# Designing a nanobody against UPF0235 protein SAE02_22440

This site on SAE02_22440, a UPF0235 protein from Alphaproteobacteria, mixes apolar side chains with charged ones across strands and loops. A binder has to cover the apolar surface without stripping water from charges it cannot pair.

Target sequence: MPFKPVADGVRIAVRLTPKASRNAIAGIASSGQGETVLKVMVTAVPEAGKANEALIKLLAKEWGIAKSSISLVAGATDRNKIVHVAGDAADLMARLSHGGVIRTDT

Starting nanobody: QVQLVESGGGLVQAGGSLRLSCAASERISSFVDMGWFRQAPGKEREFVAAIVLALGYTDYADSVKGRFTISRDNNKNTISLQMNSLKPEDTAVYYCAAAKEDVFFYRASYFDHWGQGTQVTVSS

In silico complex, binder last:
Amino acid sequence: MPFKPVADGVRIAVRLTPKASRNAIAGIASSGQGETVLKVMVTAVPEAGKANEALIKLLAKEWGIAKSSISLVAGATDRNKIVHVAGDAADLMARLSHGGVIRTDT
Amino acid sequence: QVQLVESGGGLVQAGGSLRLSCAASERISSFVDMGWFRQAPGKEREFVAAIVLALGYTDYADSVKGRFTISRDNNKNTISLQMNSLKPEDTAVYYCAAAKEDVFFYRASYFDHWGQGTQVTVSS
């Protein structure tokens, strides 16, 4: 799962491809040993800040959330990134996941 | 200094069950992630199960999904691993691990504190 809940939102592992033919979420790929990444393409150039800004804009649009709730927590100069989405973790996990999250009961 | 102590290991026949426990020397709420790793002879230490302590969110290695259940008990200051339908391939030393910061990928190098391990042996 490329998504992990944290106390104040969700963390997402992203593989960003800049200078692509289109802006799109391209799917989920394996990175080994049960680790997965969300593949994302942006048309923006890979120069500092431009591809990252395009990534945030695309995710905000695709998930229907405010750009201000999305930030990079790792990989600002790397194509492999960890993204943080602030908000209610359970609600965000439900919206981002295809039901693979094991529900915790009281 | 954080100490983690595993218990509950032993010898069991294939198809059997064991419950591992890990006691922490400080409140487990001081950690962000806790989990279980295992290491068979000649193999690298591998992820088994983890829990995000604030949320109770759990995750599992594919090889143990549906058979193993990680749980926490804040009052007893422990985490546990219920292991059902055990197979000879589950034979390993099982380690409790804890991290004080968010761990996105469940790699052994991201966990700061480790127990000494408890042996689990599954006979055919």

Numbering is sequential along each chain, with no antibody scheme. All structures and outcomes here are computed rather than measured.

At the outset, binder Asp33 in CDR1 pairs with target Lys4, while Leu55 and Tyr57 in CDR2 lie against target Pro5. In CDR3, Asp102 and Arg107 form salt bridges with target Arg11 and Glu35 respectively, and Phe104 covers a patch around target Ile12, Ala13 and Ile82. Each step alters the incumbent, the best binder so far, and is judged against it.

1. Leu55→Val/Phe105→Tyr in the binder is expected to raise affinity. The shorter Val55 keeps target Pro5 but gives up Val6. Tyr105 leaves target Ala13, stays against Glu35 and gains a hydrogen bond to the Thr36 backbone. Binder Val52 and Ala54 also pick up target Lys4 and Ala7, so the gain could come from either loop. Both substitutions are carried forward.

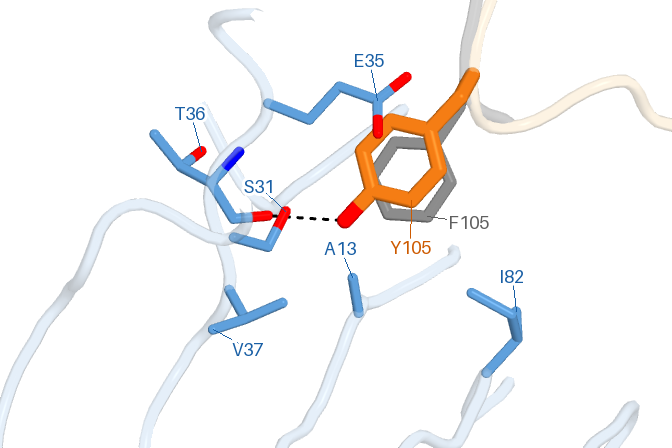
Phe105→Tyr, with the old side chain gray, the new one orange, and target residues including Ala13, Glu35 and Thr36 blue. The close-ups each come from a single predicted structure, whose polar contacts are dashed; some don't hold up in repeat predictions, and the text doesn't count them.

2. The Ala54→Arg/Val103→Pro/Tyr105→Phe variant is predicted to enhance affinity. The pose shifts, and Phe105 takes the patch that Phe104 held at the start, contacting target Pro2, Phe3, Lys4, Arg11, Ile12, Ala13 and Ile82. Binder framework residues Glu44, Glu46 and Phe47 now engage target Gln33. Pro103 loses valine's backbone hydrogen bond to target Lys4, and Arg54 has no stable partner. I suspect the new seating matters most, though no single substitution can claim it. This becomes the incumbent.

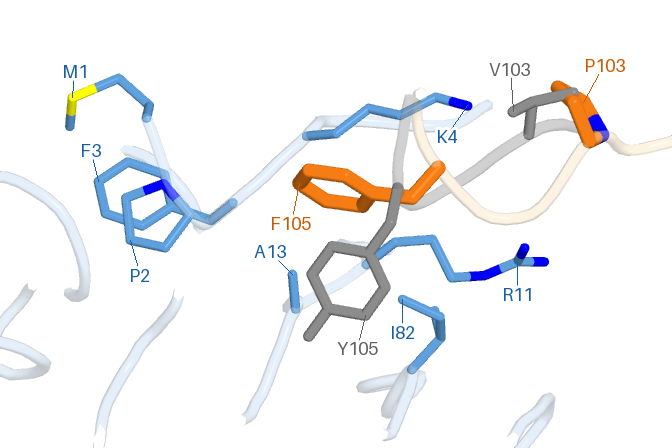
Tyr105→Phe/Val103→Pro near target Lys4, Arg11, Ala13 and Ile82, with the old binder overlaid on the new pose.

3. My prediction is that Asp33→Gln/Tyr110→Leu greatly weakens binding. Neutral Gln33 offers target Lys4 a hydrogen bond in place of a salt bridge, and Leu110 loses tyrosine's contact with target Ile82. The binder shifts and its framework releases target Gln33, so the cost probably extends beyond the two side chains. The incumbent stays.

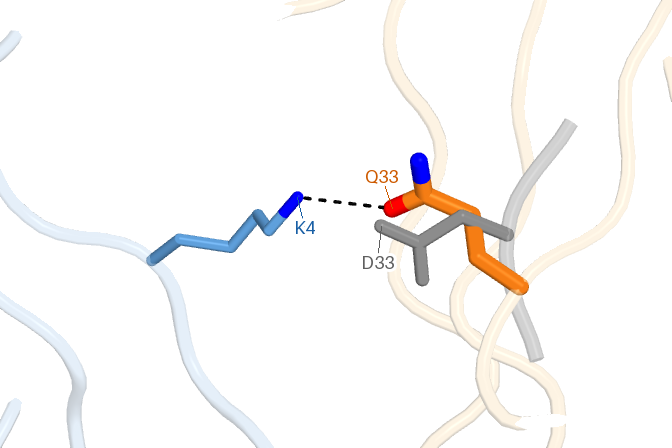
Asp33→Gln beside target Lys4.

4. Asp33→Glu/Val52→Ile/Phe105→Tyr is expected to lower affinity sharply. In the incumbent, Asp33, Val52 and Phe105 all meet target Lys4, and each substitution adds bulk. Crowding is plausible, but the variant cannot be placed reliably, so there are no new contacts to check that against.

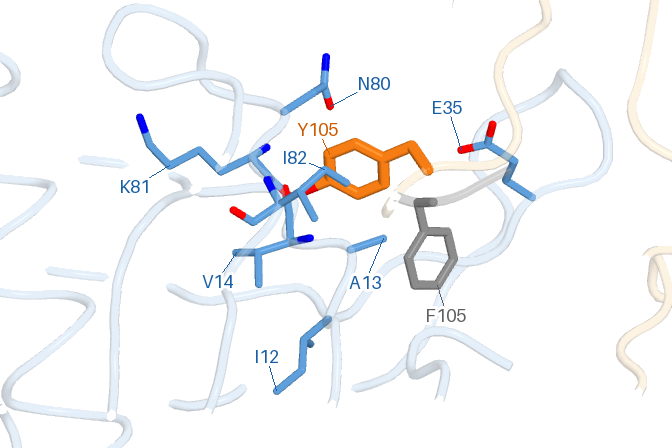
Phe105→Tyr overlaid on the earlier pose, near target Ile12, Ala13, Glu35 and Ile82.

5. The Asp102→Tyr/Phe104→Tyr/Phe105→Ala variant is computed to reduce affinity severely. No dependable complex emerges. Tyr102 lacks the charge that paired with target Arg11, Tyr104 adds a hydroxyl to a ring that lay on target Val73, Ala74 and Ile82, and Ala105 removes the central ring altogether. Any of these could contribute.

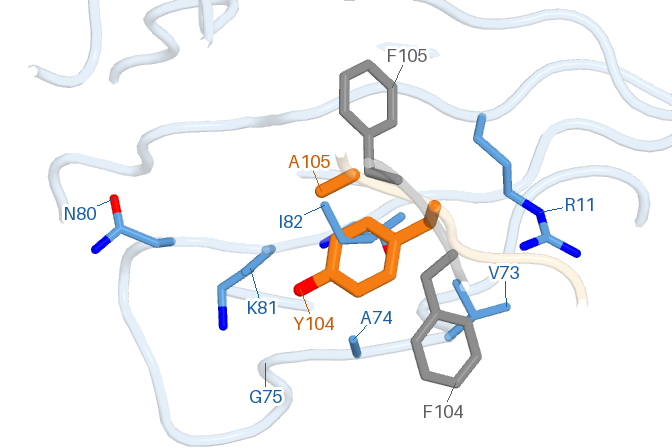
Phe105→Ala/Phe104→Tyr overlaid on the earlier pose, near target Arg11, Val73, Ala74 and Ile82.

6. I expect Val52→Met/Asp59→Leu/Tyr110→Ile to weaken binding substantially. The incumbent's Val52 rests on target Lys4, its Asp59 hydrogen-bonds to the backbone of target Met1, and its Tyr110 touches target Ile82. A leucine side chain cannot make that hydrogen bond, and isoleucine has less reach than tyrosine. These are only possible causes, since the variant's placement is uncertain.

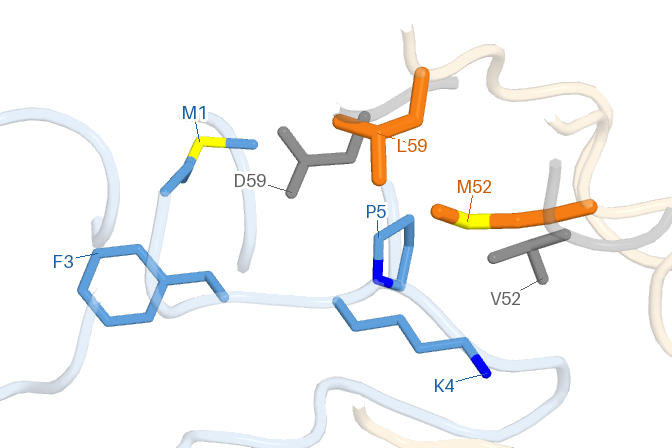
Val52→Met/Asp59→Leu with target Met1, Phe3, Lys4 and Pro5.

7. Asp33→Glu/Phe105→Ile/Arg107→Asn is expected to lower affinity by a wide margin. Again the model finds no convincing arrangement. Branched isoleucine may fit the central patch less well than a flat ring, while the other substitutions disturb the partners of target Lys4 and Glu35. Binder Glu33 also features in step 4, but both times position 105 changes with it, so its own effect is unknown.

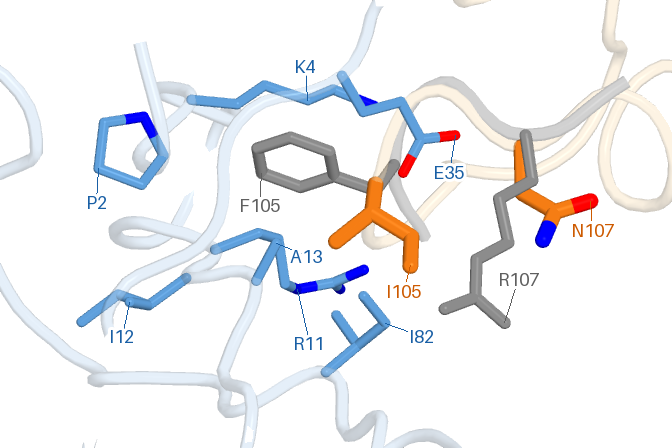
Phe105→Ile/Arg107→Asn overlaid on the earlier pose, near target Lys4, Ala13, Glu35 and Ile82.

8. The Tyr57→Phe/Phe104→Asn/Phe105→Leu variant is modelled as strongly affinity-reducing. Phe57 still lies on target Pro5 and Met93, but CDR3 covers much less: Asn104 retains only target Ile82, and Leu105 only Ala13 and Ile82. The salt bridge from binder Asp102 to target Arg11 also goes. Leucine's retreat suggests that the central patch needs size and shape as well as hydrophobicity.

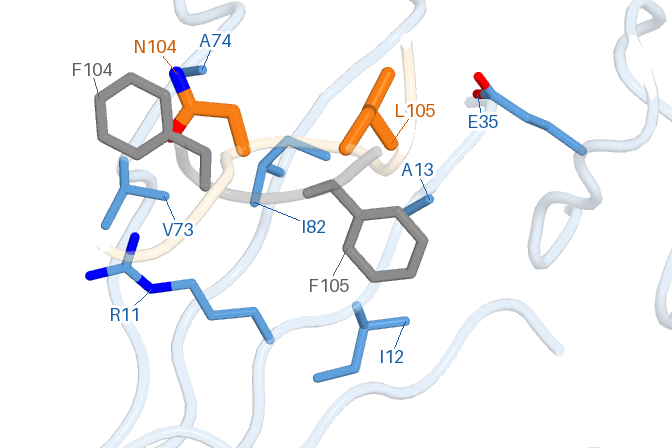
Phe105→Leu/Phe104→Asn with target Arg11, Ala13, Val73, Ala74 and Ile82.

9. My prediction is that Val55→Phe/Tyr110→Trp strengthens binding. Where valine reached only target Pro5, Phe55 extends across Val6, Ala7 and Ala89 too. Trp110 keeps target Ile82 and adds Ala74. Both rings cover more apolar surface, on different flanks of the site, which probably explains the gain, although their shares cannot be separated. This is the new incumbent.

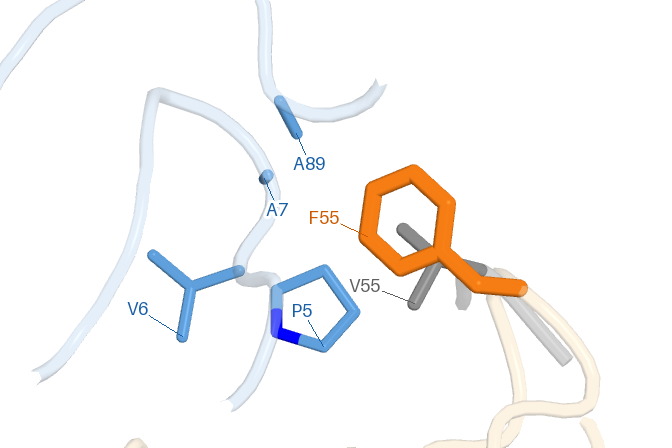
Val55→Phe with target Pro5, Val6, Ala7 and Ala89.

10. Phe105→Met/Tyr106→Phe is expected to lower affinity. Methionine preserves much of the central packing but misses target Ile12 and Ile82, while Phe106 rests on target Lys4 as tyrosine did. Binder Trp110 also loses target Ala74. A flexible chain seems only a partial substitute for the ring, and a new salt bridge from binder Asp102 to target Lys4 does not make up the difference.

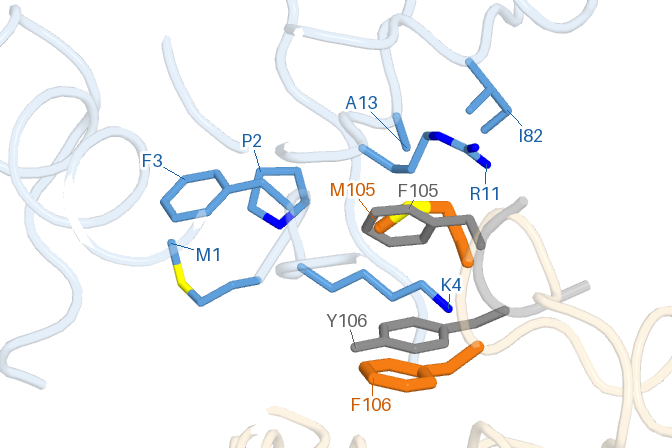
Phe105→Met/Tyr106→Phe with target Pro2, Lys4, Arg11, Ala13 and Ile82.

11. The Phe55→Lys/Asp102→Glu variant is predicted to reduce affinity greatly. With no trustworthy pose, I can reason only from the incumbent. Lys55 would bring a charge to the apolar surface around target Pro5 and Ala89, and the longer Glu102 might misalign the pairing with target Arg11.

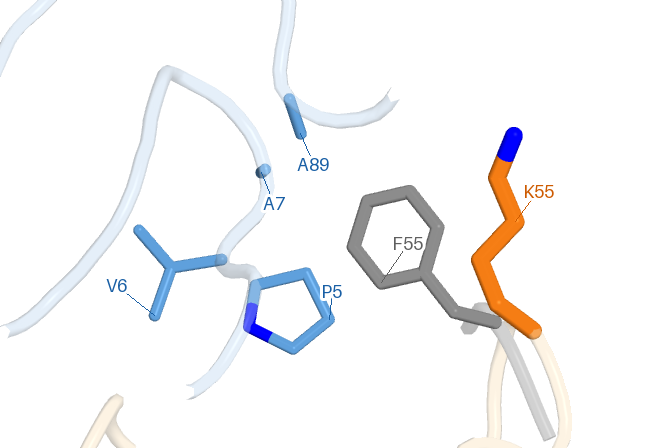
Phe55→Lys overlaid on the earlier pose, near target Pro5, Val6, Ala7 and Ala89.

12. I expect Phe55→Gly/Tyr57→Phe to weaken binding severely. Glycine gives up all the packing of the ring it replaces and may loosen CDR2. Phe57 keeps target Pro5 and Met93 but loses the hydrogen bond to the backbone of target Phe3, presumably for want of a hydroxyl. Binder Asp102 also loses its salt bridge to target Arg11.

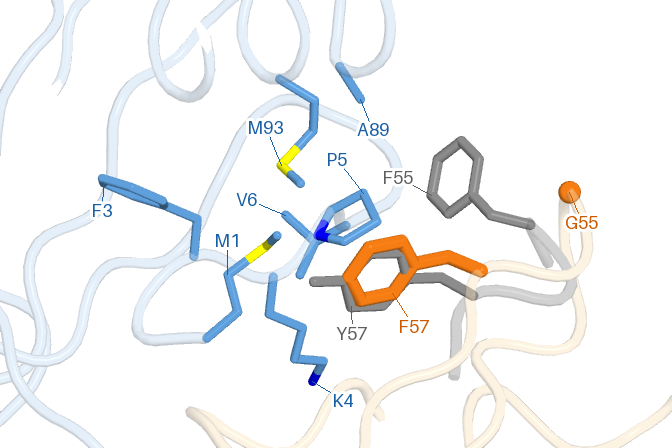
Tyr57→Phe/Phe55→Gly with target Phe3, Pro5, Val6, Ala89 and Met93.

13. Tyr57→Phe/Phe104→Asp/Trp110→Asp is expected to lower affinity steeply. The incumbent's Phe104 and Trp110 together cover target Val73, Ala74 and Ile82, where short carboxylates would probably pack poorly and be costly to dehydrate. The hydroxyl of binder Tyr57 is removed as well. The variant's geometry is too uncertain to confirm this reading.

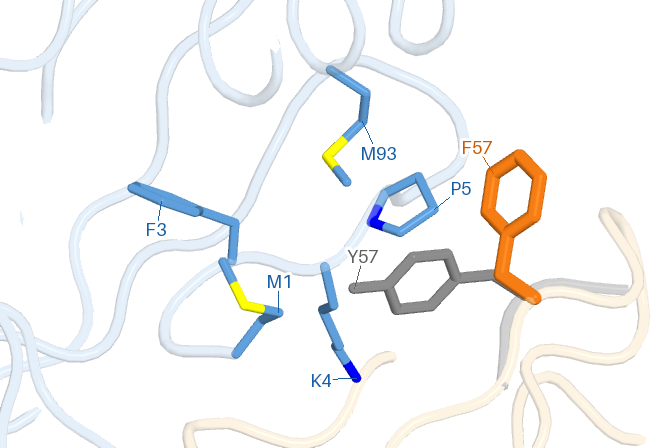
Tyr57→Phe overlaid on the earlier pose, near target Phe3, Lys4, Pro5 and Met93.

14. The Phe55→Glu/Asp102→Glu/Tyr106→Phe variant brings a large computed loss of affinity. Glu55 holds only target Pro5, Glu102 pairs with target Lys4 instead of Arg11, and Phe106 stays on that lysine. Binder Trp110 comes away from target Ala74 and Ile82. Taken with step 11, this suggests that position 55 suits neither charge, but both variants also carry Glu102.

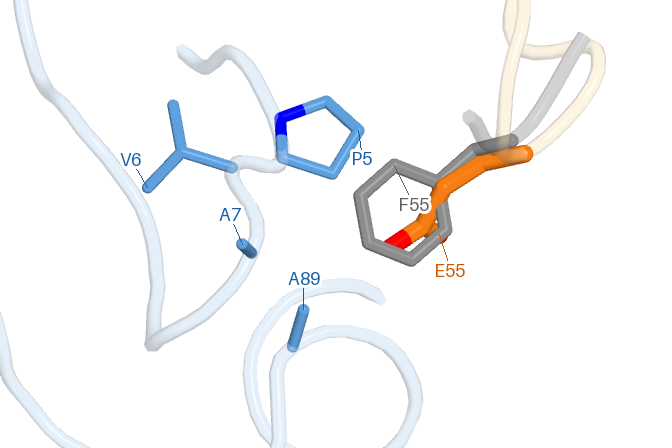
Phe55→Glu with target Pro5, Val6, Ala7 and Ala89.

15. My prediction is that Phe104→Tyr/Phe105→Trp/Arg107→Val greatly weakens binding. Tyr104 retains only target Val73, Trp105 keeps the central patch apart from Ile12, and Val107 loses arginine's marginal contact with target Glu35 and Asn80. The binder framework also detaches from target Gln33, so the larger rings may prevent the nanobody from seating fully.

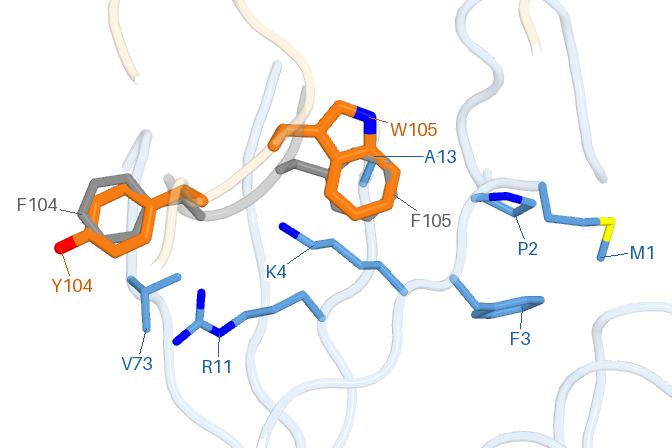
Phe105→Trp/Phe104→Tyr with target Pro2, Lys4, Arg11, Ala13 and Val73.

16. Asp102→Ser/Phe104→Leu/Arg107→Ser is expected to lower affinity sharply. Ser102 reduces the salt bridge with target Arg11 to a hydrogen bond, and Leu104 trades target Val73 and Ala74 for Arg11 while keeping Ile82. Ser107 gains a backbone hydrogen bond to target Glu35, apparently too little compensation. Keeping binder Phe105 is evidently not sufficient.

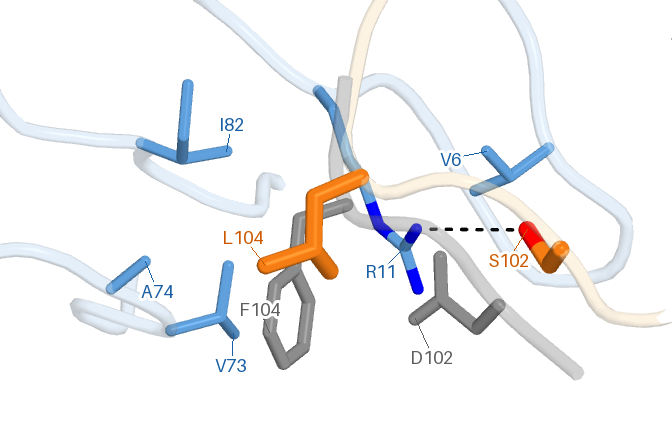
Phe104→Leu/Asp102→Ser with target Arg11, Val73, Ala74 and Ile82.

17. The Phe105→Tyr/Arg107→Tyr/Trp110→Phe variant is predicted to reduce affinity. Tyr105 hydrogen-bonds to the target backbone at Met1 and Thr36 but leaves Phe3, Arg11 and Ile12. Tyr107 lies on target Glu35 and Ile82, while Phe110 makes no lasting contact. Tyr105 was part of a gain in step 1, before that position occupied the central patch, so the value of its hydroxyl may depend on the pose. The incumbent stands.

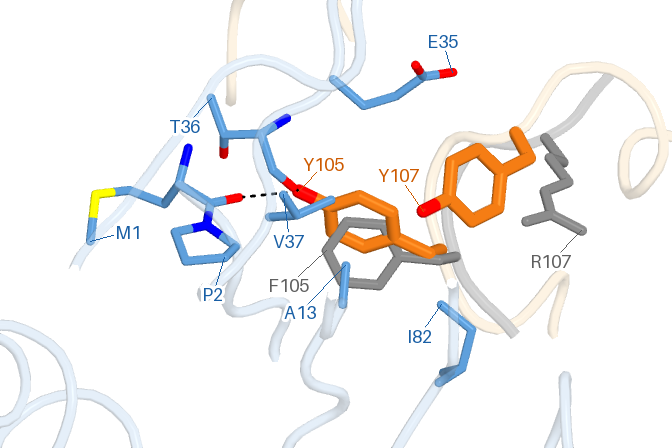
Phe105→Tyr/Arg107→Tyr with target Met1, Ala13, Glu35, Thr36 and Ile82.

The best design overall comes from step 9 and has a confidently modelled interface. It is predicted to bind far better than the start, from which it differs by Ala54→Arg/Leu55→Phe/Val103→Pro/Tyr110→Trp.

Final sequence: QVQLVESGGGLVQAGGSLRLSCAASERISSFVDMGWFRQAPGKEREFVAAIVLRFGYTDYADSVKGRFTISRDNNKNTISLQMNSLKPEDTAVYYCAAAKEDPFFYRASWFDHWGQGTQVTVSS

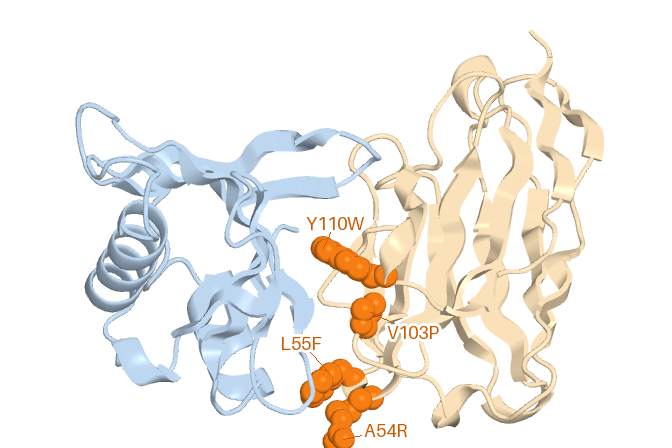
The final complex, with the target pale blue, the binder pale orange, and side chains that differ from the start as orange spheres.

For this target, the predictions favor a broad aromatic surface supported by well-placed acids. Binder Phe105 takes the centre, against target Ile12, Ala13, Ile82 and the neighbouring Lys4 and Arg11. On one flank, binder Phe104 and Trp110 cover target Val73, Ala74 and Ile82. On the other, binder Phe55 and Tyr57 cover the region around target Pro5, with the tyrosine also bonding to the backbone. Aspartates at binder positions 33 and 102 pair with target Lys4 and Arg11, binder Asp59 holds target Met1, and the framework meets the target's Gln33 loop.

The predictions disfavor replacing Phe105 in this pose, putting small or charged side chains at binder positions 55, 104 or 110, and lengthening or neutralizing the salt-bridging aspartates. Extra hydrogen bonds do not appear to repay lost apolar packing. Because every step combines substitutions, these preferences are better supported as a set than one by one.